A glutamate sits in a loop of the target, a Streptomyces SseB protein N-terminal domain-containing protein, and puts a charge beside a run of hydrophobic strand residues. Nearby, helical residues offer both arginines and nonpolar side chains. The binder for this mixed surface is a 117-residue nanobody.

Target sequence: MTAEAAPAENGWATARAARTKPGAAAPNTTTAAAPSRTGDPAEPLAHARPTESPEVGERRREFARLLGEFRRTPVLLPLGEQDAPLAGDIEGIRWIFAFSHEDTLARFAIARGEGSREWSYRRVLGARVLDVGVPAVGVPCGVMLDAGSEDGMLFPPMAGIVPDSAAVDLP

Starting binder sequence: QWQLVESGGGLVQAGGSLRLSCTASGFILSRHFTGWYRQTAGNEREWVAFITQYDITAYADSVKGRFTISRDNAKNTVYLQMNSLKPEDTAVYYCAAFDYAAFSFSWGQGTPVTVSS

Backbone model:
């Protein structure tokens, strides 16, 4: 899938004070992979995994540190229609777009053909995006940090990442 | 160019096991959100399991406890170990990896799995 070109105005850097809404909603309305509703909390063989390798354990600890850092860090949250967070639907999961810097937001806008567009965005803590923004969407939803950048990161809608009410891997 | 090739599908009796493999070329698989989806005739693809670049995994309720996703980074390969298979697990299974630049998944061509009664 390529970024869609849309009419854009120069001046995205002033979006912090402007109330200009991007006109692009993700056209993909895929609702496949409806959230699985029930986790099995007490399976005899459930969650049995081989002993975690040292490398897997280190990667999981690294993610936990990055998640904590994200939660404590203000991020740019571009706004779409009706002042809702800009989001895209990708194969049954909705992803709120968040950016660590104006430069990463600009890269995203250029990749979508909207580099000249004036963007409305808010500066919010990552924790607020995860704890308030995600559940408010009402469908399976994660957060995509720095979409369009190689250093981008996903925060999927899982227990321990989003509130339990929004996690797809819990009942 | 990104390529994903699934293998390991086939015919198996209910209660049996299969291990699906998905080998990537043209990119480093372990740097991308990766998953398995499946599709039965006449239906939309449904999510089965995913694994992040940090080895965080999740499973759909219908397969939780029976299926395990894992990755071998040296082989640039992700696996789906499927145990205690049921006839309703019959589907074409697809491997997918998320391409941040394209804002979309890249897909393999799929590997069929048939679970007979």

All structures and outcomes here are computed, and none is confirmed by experiment. Numbering is sequential along each chain and follows no antibody scheme.

At the start, the binder's CDR2 lies against target R59, R60, F63 and M158, while CDR3 reaches target I90, M144 and L154. Framework residues Y37 and W107 meet the target's loop glutamate, E91. Each design is built from the parent sequence, meaning the best so far, and compared with it.

## Design 1: position 57

Introduced into the parent sequence, T57->I produces no net change in predicted binding. Either CDR2 side chain only grazes target R60 and M158, so the added hydrophobic surface probably finds little to cover. The substitution is set aside.

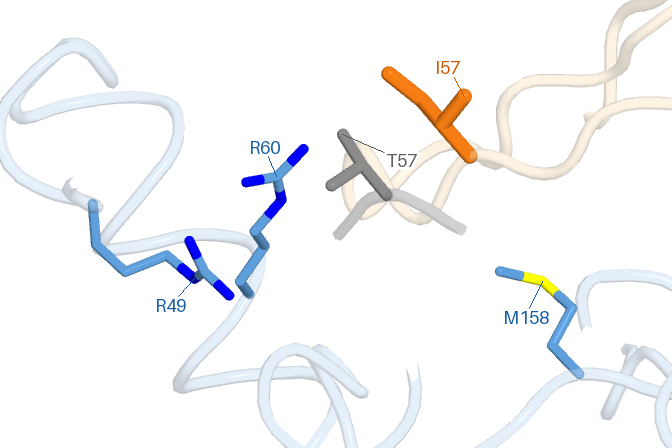
T57->I with target R49, R60 and M158, showing the old side chain in gray, the new one in orange and target residues in blue. Each close-up shows one of several predicted models, with close polar atoms joined by dashes; the text follows the consensus of the predictions, so the two can differ.

## Design 2: position 105

Variant F105->Y is predicted to be affinity-preserving. Both rings rest against target I90 and E91 from this CDR3 position, and the added hydroxyl gains no hydrogen bond. The parent sequence stands.

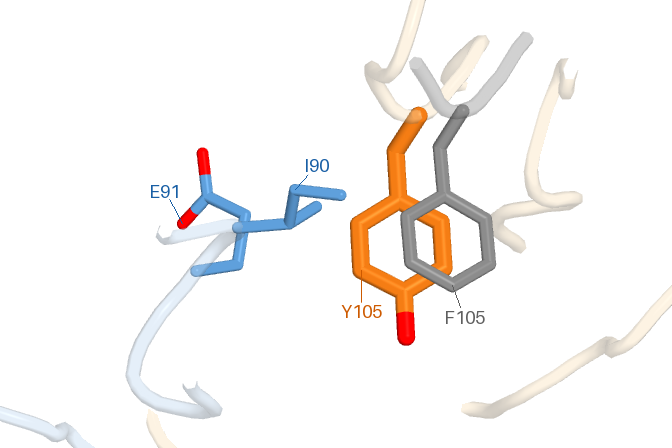
F105->Y with target I90 and E91.

## Design 3: position 52

A change is made to CDR2, T52->V, and the computed outcome for binding is a decline. Threonine makes only glancing contact with target P156. Valine replaces its hydroxyl with a methyl group, but the variant cannot be placed reliably on the target, leaving the cause unclear. T52 stays.

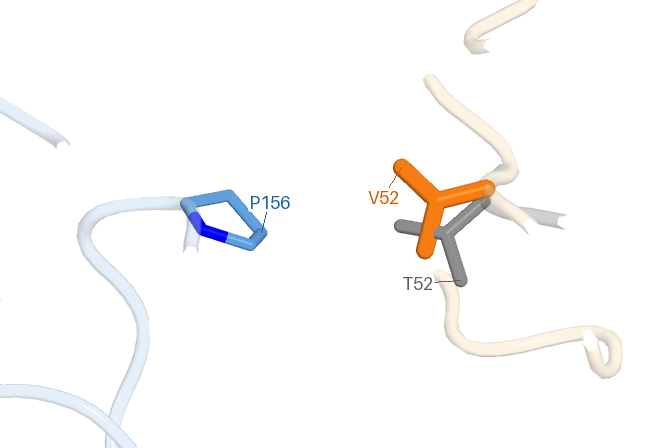
T52->V with target P156, the variant laid onto the earlier design's pose.

## Design 4: position 105

The F105->S variant's modelled affinity appears higher than that of the parent sequence. The ring's packing against target I90 and E91 gives way to a hydrogen bond with E91, and the binder shifts. A small hydroxyl donor plausibly suits this carboxylate better than a bulky ring does. S105 is carried forward.

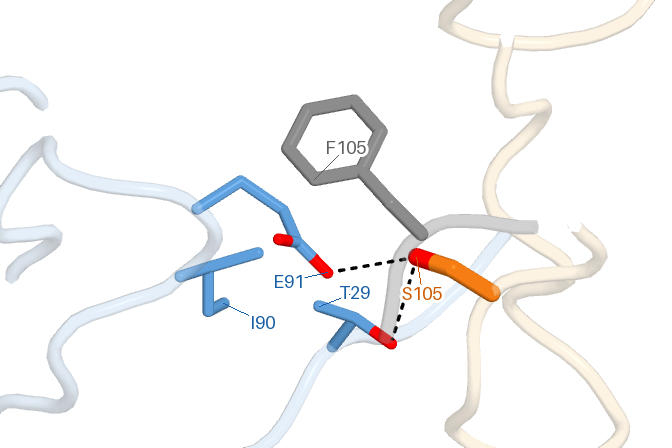
F105->S with target T29, I90 and E91.

## Design 5: position 33

Placed in CDR1 of the new parent sequence, F33->Y leaves predicted binding about the same. Tyrosine lies against target L154, as phenylalanine does. The binder moves and its S105 loses the hydrogen bond to target E91, which suggests that serine's advantage goes beyond that bond. F33 is retained.

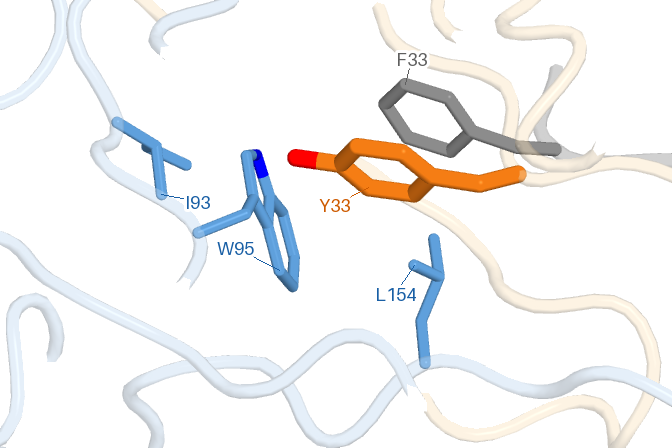
F33->Y with target I93, W95 and L154.

## Design 6: position 54

Variant Y54->F is computed to preserve affinity. Either CDR2 ring nestles among target R59, E62, F63, L66 and M153, so the hydroxyl seems dispensable. The pose adjusts and binder Y100 loses its packing on target M144, with no evident net cost. Y54 stays.

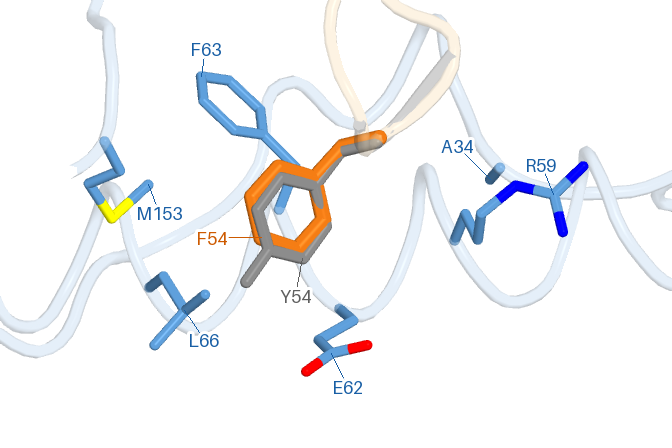
Y54->F with target A34, R59, E62, F63, L66 and M153.

## Design 7: position 99

CDR3 receives D99->T, and the expected outcome for binding is no change. Neither residue holds a steady contact with the target. In the shifted pose, binder Y37 gains a hydrogen bond to the backbone of target E91, without overall benefit. The substitution is not kept.

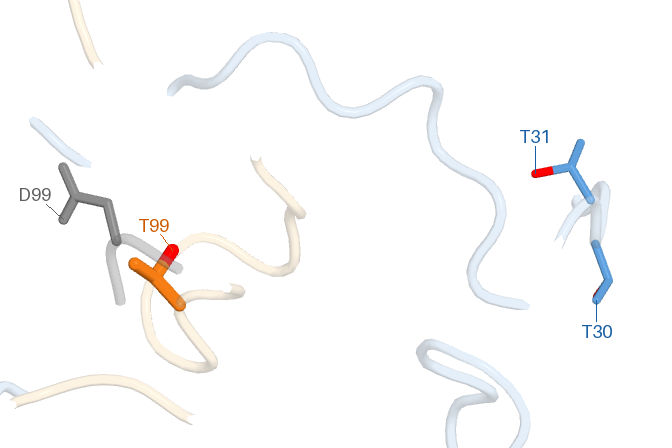
D99->T with target T30 and T31.

## Design 8: position 100

Compared with the parent sequence, the Y100->V variant has far higher predicted affinity. In CDR3, tyrosine contacts target M144, A147, G152 and L154. Valine gives up A147, keeps the others and forms a backbone-to-backbone hydrogen bond with target G148. The smaller side chain may let the main chains approach each other.

As the binder resettles, its Y37 bonds to the backbone of target E91 and its R71 moves away from the like charge of target R59, both of which may help. V100 joins the parent sequence.

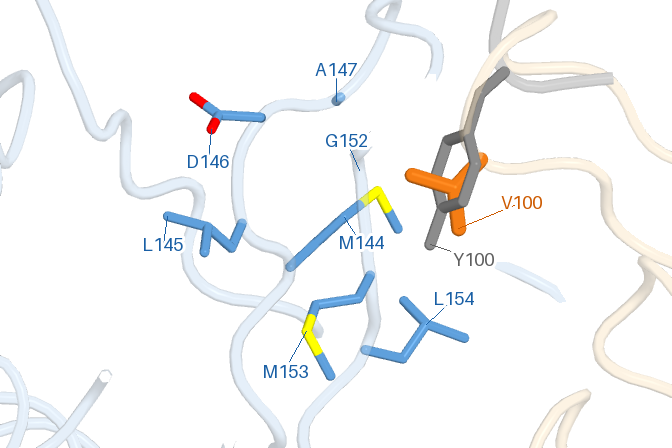
Y100->V with target M144, L145, D146, A147, G152, M153 and L154.

## Design 9: position 52

Introducing T52->G produces a loss in modelled binding. The light contact with target P156 disappears, and new hydrogen bonds from binder Q53 to the backbone of target G152 and L154 do not compensate. Since valine also fares worse, threonine may help shape CDR2, although the contacts do not establish this. T52 remains.

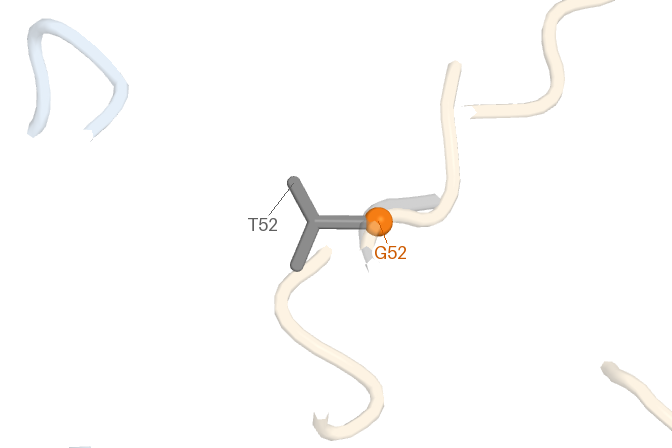
T52->G, with the old binder laid onto the new pose and no target residue close enough to be drawn.

## Design 10: position 56

Variant I56->L is predicted to be affinity-enhancing. This CDR2 residue keeps target F63 and M158 but leaves R60. The binder shifts, bringing its F33 onto target I93 and its S105 onto target E91, although its R71 again nears target R59. The two side chains are isomers, so the gain probably comes from shape, with leucine's branching allowing a better overall fit. L56 is carried forward.

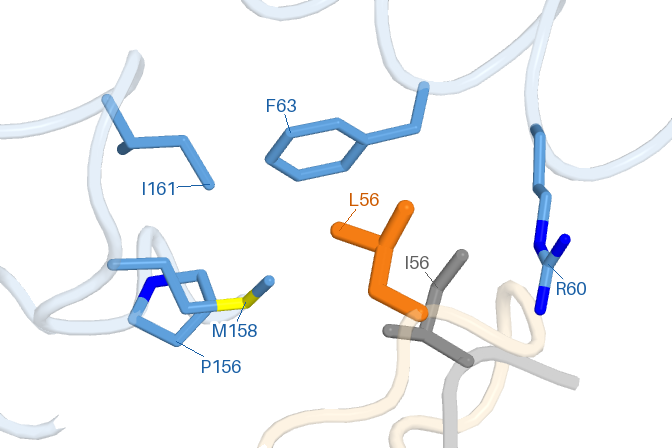
I56->L with target R60, F63, P156, M158 and I161.

## Design 11: positions 50 and 56

Two changes are made to CDR2, F50->R and L56->G, and the computed outcome for binding is a steep decline. In the parent sequence, F50 covers target I93, P156 and M158, while L56 meets target F63 and M158. The variant has no dependable pose. Putting a charge against this nonpolar patch and removing a side chain from it could both hurt, but their shares cannot be separated. Neither is kept.

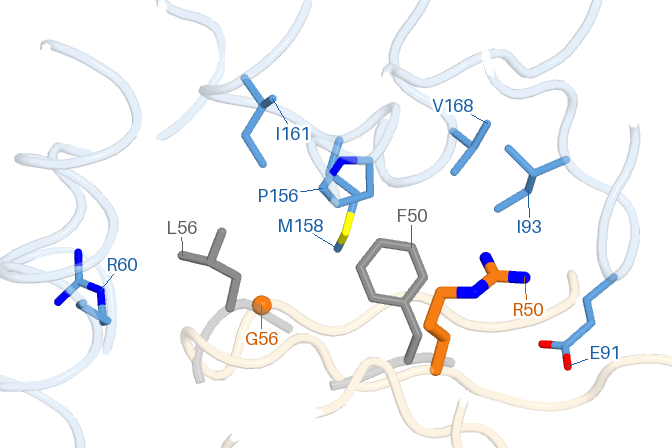
F50->R and L56->G with target R60, E91, I93, P156, M158, I161 and V168.

## Design 12: positions 54 and 98

With Y54->D and F98->Y together, modelled affinity appears lower. Of the ring's partners, binder D54 retains only target F63, and it forms a salt bridge with target R19. In CDR3, Y98 still covers target I90 and M144 but lacks the backbone hydrogen bond from F98 to target E91.

Among other rearrangements, binder F103 leaves target I90 and F97. Lost packing at position 54 is a plausible cause, though neither substitution is tested alone. Both are dropped.

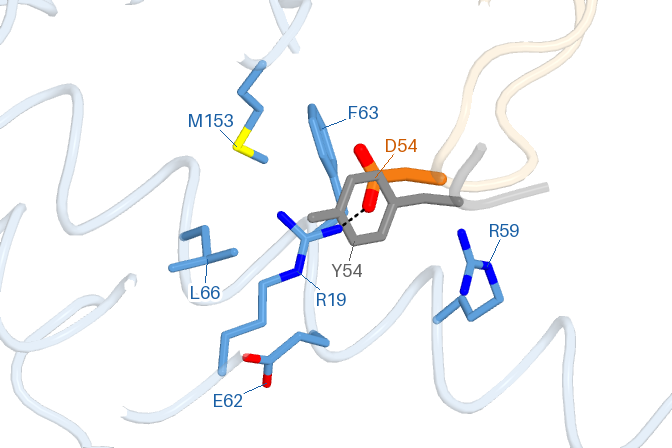
Y54->D with target R19, R59, E62, F63, L66 and M153.

## Design 13: positions 33 and 106

Introduced together, F33->L and S106->R produce no net change in predicted binding. Leucine keeps target L154 but loses I93 and W95, while CDR3 position 106 has no lasting contact before or after. Elsewhere, binder L56 gains target P156 and binder F50 loses target M158. These effects may offset one another, and the parent sequence stands.

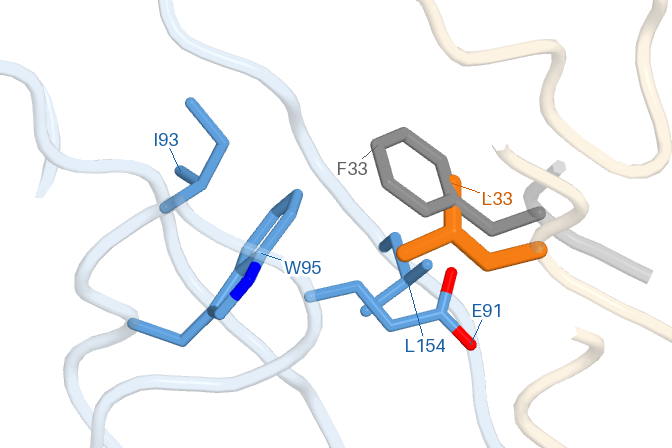
F33->L with target E91, I93, W95 and L154.

## Design 14: position 33

Variant F33->V is computed to be affinity-lowering. Valine holds target L154 and loses I93 and W95, but so does leucine in the preceding design, so that loss is an incomplete explanation. Valine's shorter reach may matter, as may the shift that costs binder S105 its packing on target E91. F33 stays.

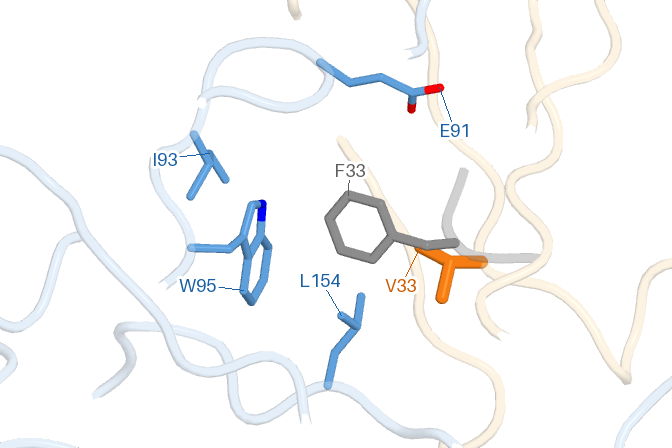
F33->V with target E91, I93, W95 and L154.

## Design 15: positions 57 and 104

The binder receives T57->I and S104->R, and the predicted outcome for binding is an improvement. Position 57 still only brushes target R60 and M158, and CDR3 position 104 has no stable partner as either residue. The pose shifts, and framework K64 settles against target D169.

These contacts do not clearly explain the gain. T57->I alone is neutral in the starting sequence, but the background now differs, so the credit belongs to the pair. Both are carried forward.

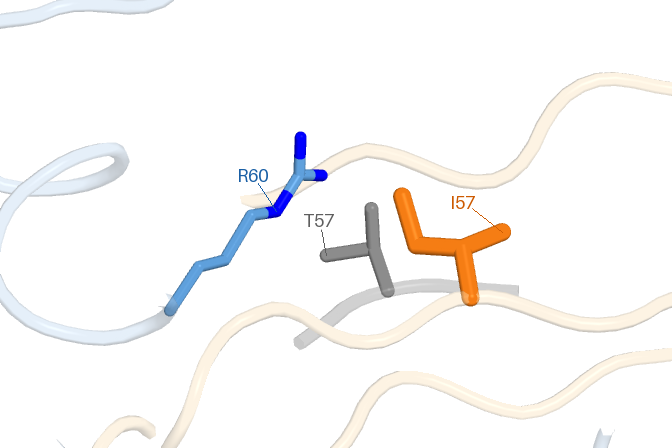
T57->I with target R60.

## Design 16: position 98

The F98->N variant's expected affinity is lower than that of the parent sequence. Phenylalanine packs against target I90 and M144, whereas asparagine merely skims these residues, E91 and L154. Binder F103 also loses target I90 and M144, suggesting that the ring at 98 both covers this hydrophobic surface and helps position its CDR3 neighbour. F98 is retained.

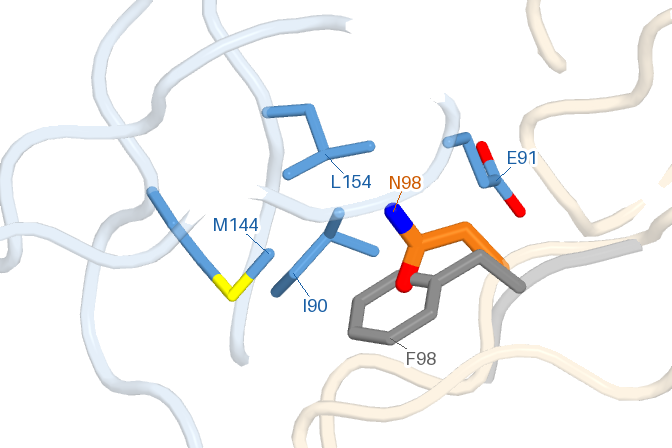
F98->N with target I90, E91, M144 and L154.

## Design 17: position 50

Introduced into the parent sequence, F50->G produces a large loss in computed binding. Glycine has no side chain to cover target I93, P156 and M158. As the binder moves, its F33 leaves target W95 and its K64 leaves target D169, although its F98 gains target L154. The ring at 50 thus appears to anchor the binder on this nonpolar patch, and it stays.

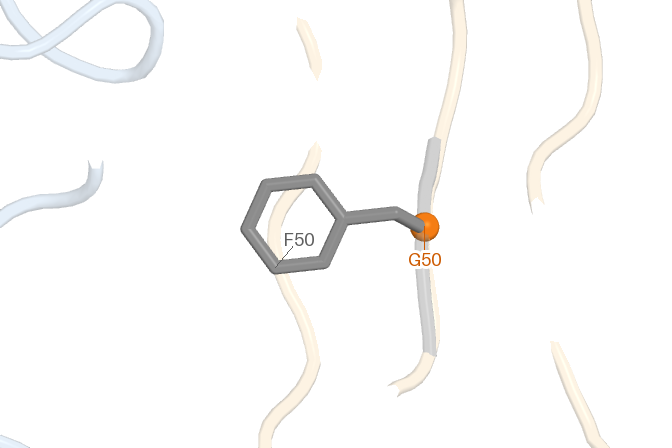
F50->G, with the old binder laid onto the new pose and no target residue near enough to be shown.

## The resulting binder

Design 15 is the best overall, with predicted binding far better than at the start and a confidently modelled interface. It carries I56->L, T57->I, Y100->V, S104->R and F105->S.

Final binder sequence: QWQLVESGGGLVQAGGSLRLSCTASGFILSRHFTGWYRQTAGNEREWVAFITQYDLIAYADSVKGRFTISRDNAKNTVYLQMNSLKPEDTAVYYCAAFDVAAFRSSWGQGTPVTVSS

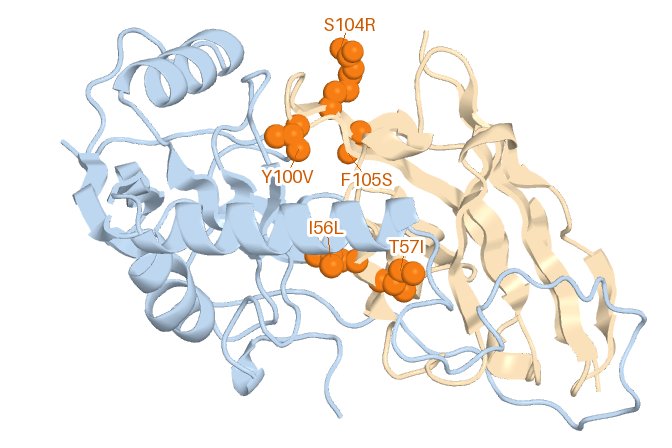
The whole final complex, with the target pale blue, the binder pale orange and the side chains that differ from the start as orange spheres.

The predictions favor aromatic side chains over the target's hydrophobic patches: binder F50 on target I93, P156 and M158, and binder F98 on target I90 and M144. Either tyrosine or phenylalanine serves at binder position 54, against the helical surface, and at position 33, against target L154. At binder position 56, leucine is preferred to isoleucine beside target F63 and M158.

Elsewhere they favor smaller residues. Binder V100 keeps nonpolar contact while its backbone bonds to target G148, and binder S105 offers a small polar partner to target E91, alongside framework Y37 and W107. Binder T52 and the pair I57 and R104 are also favored, for reasons the contacts leave open.

The predictions argue against glycine at binder position 50, asparagine at 98, valine at 33, valine or glycine at 52, and a return to the original rings at 100 and 105. They also disfavor both paired substitutions that put a charge in place of the ring at 50 or 54.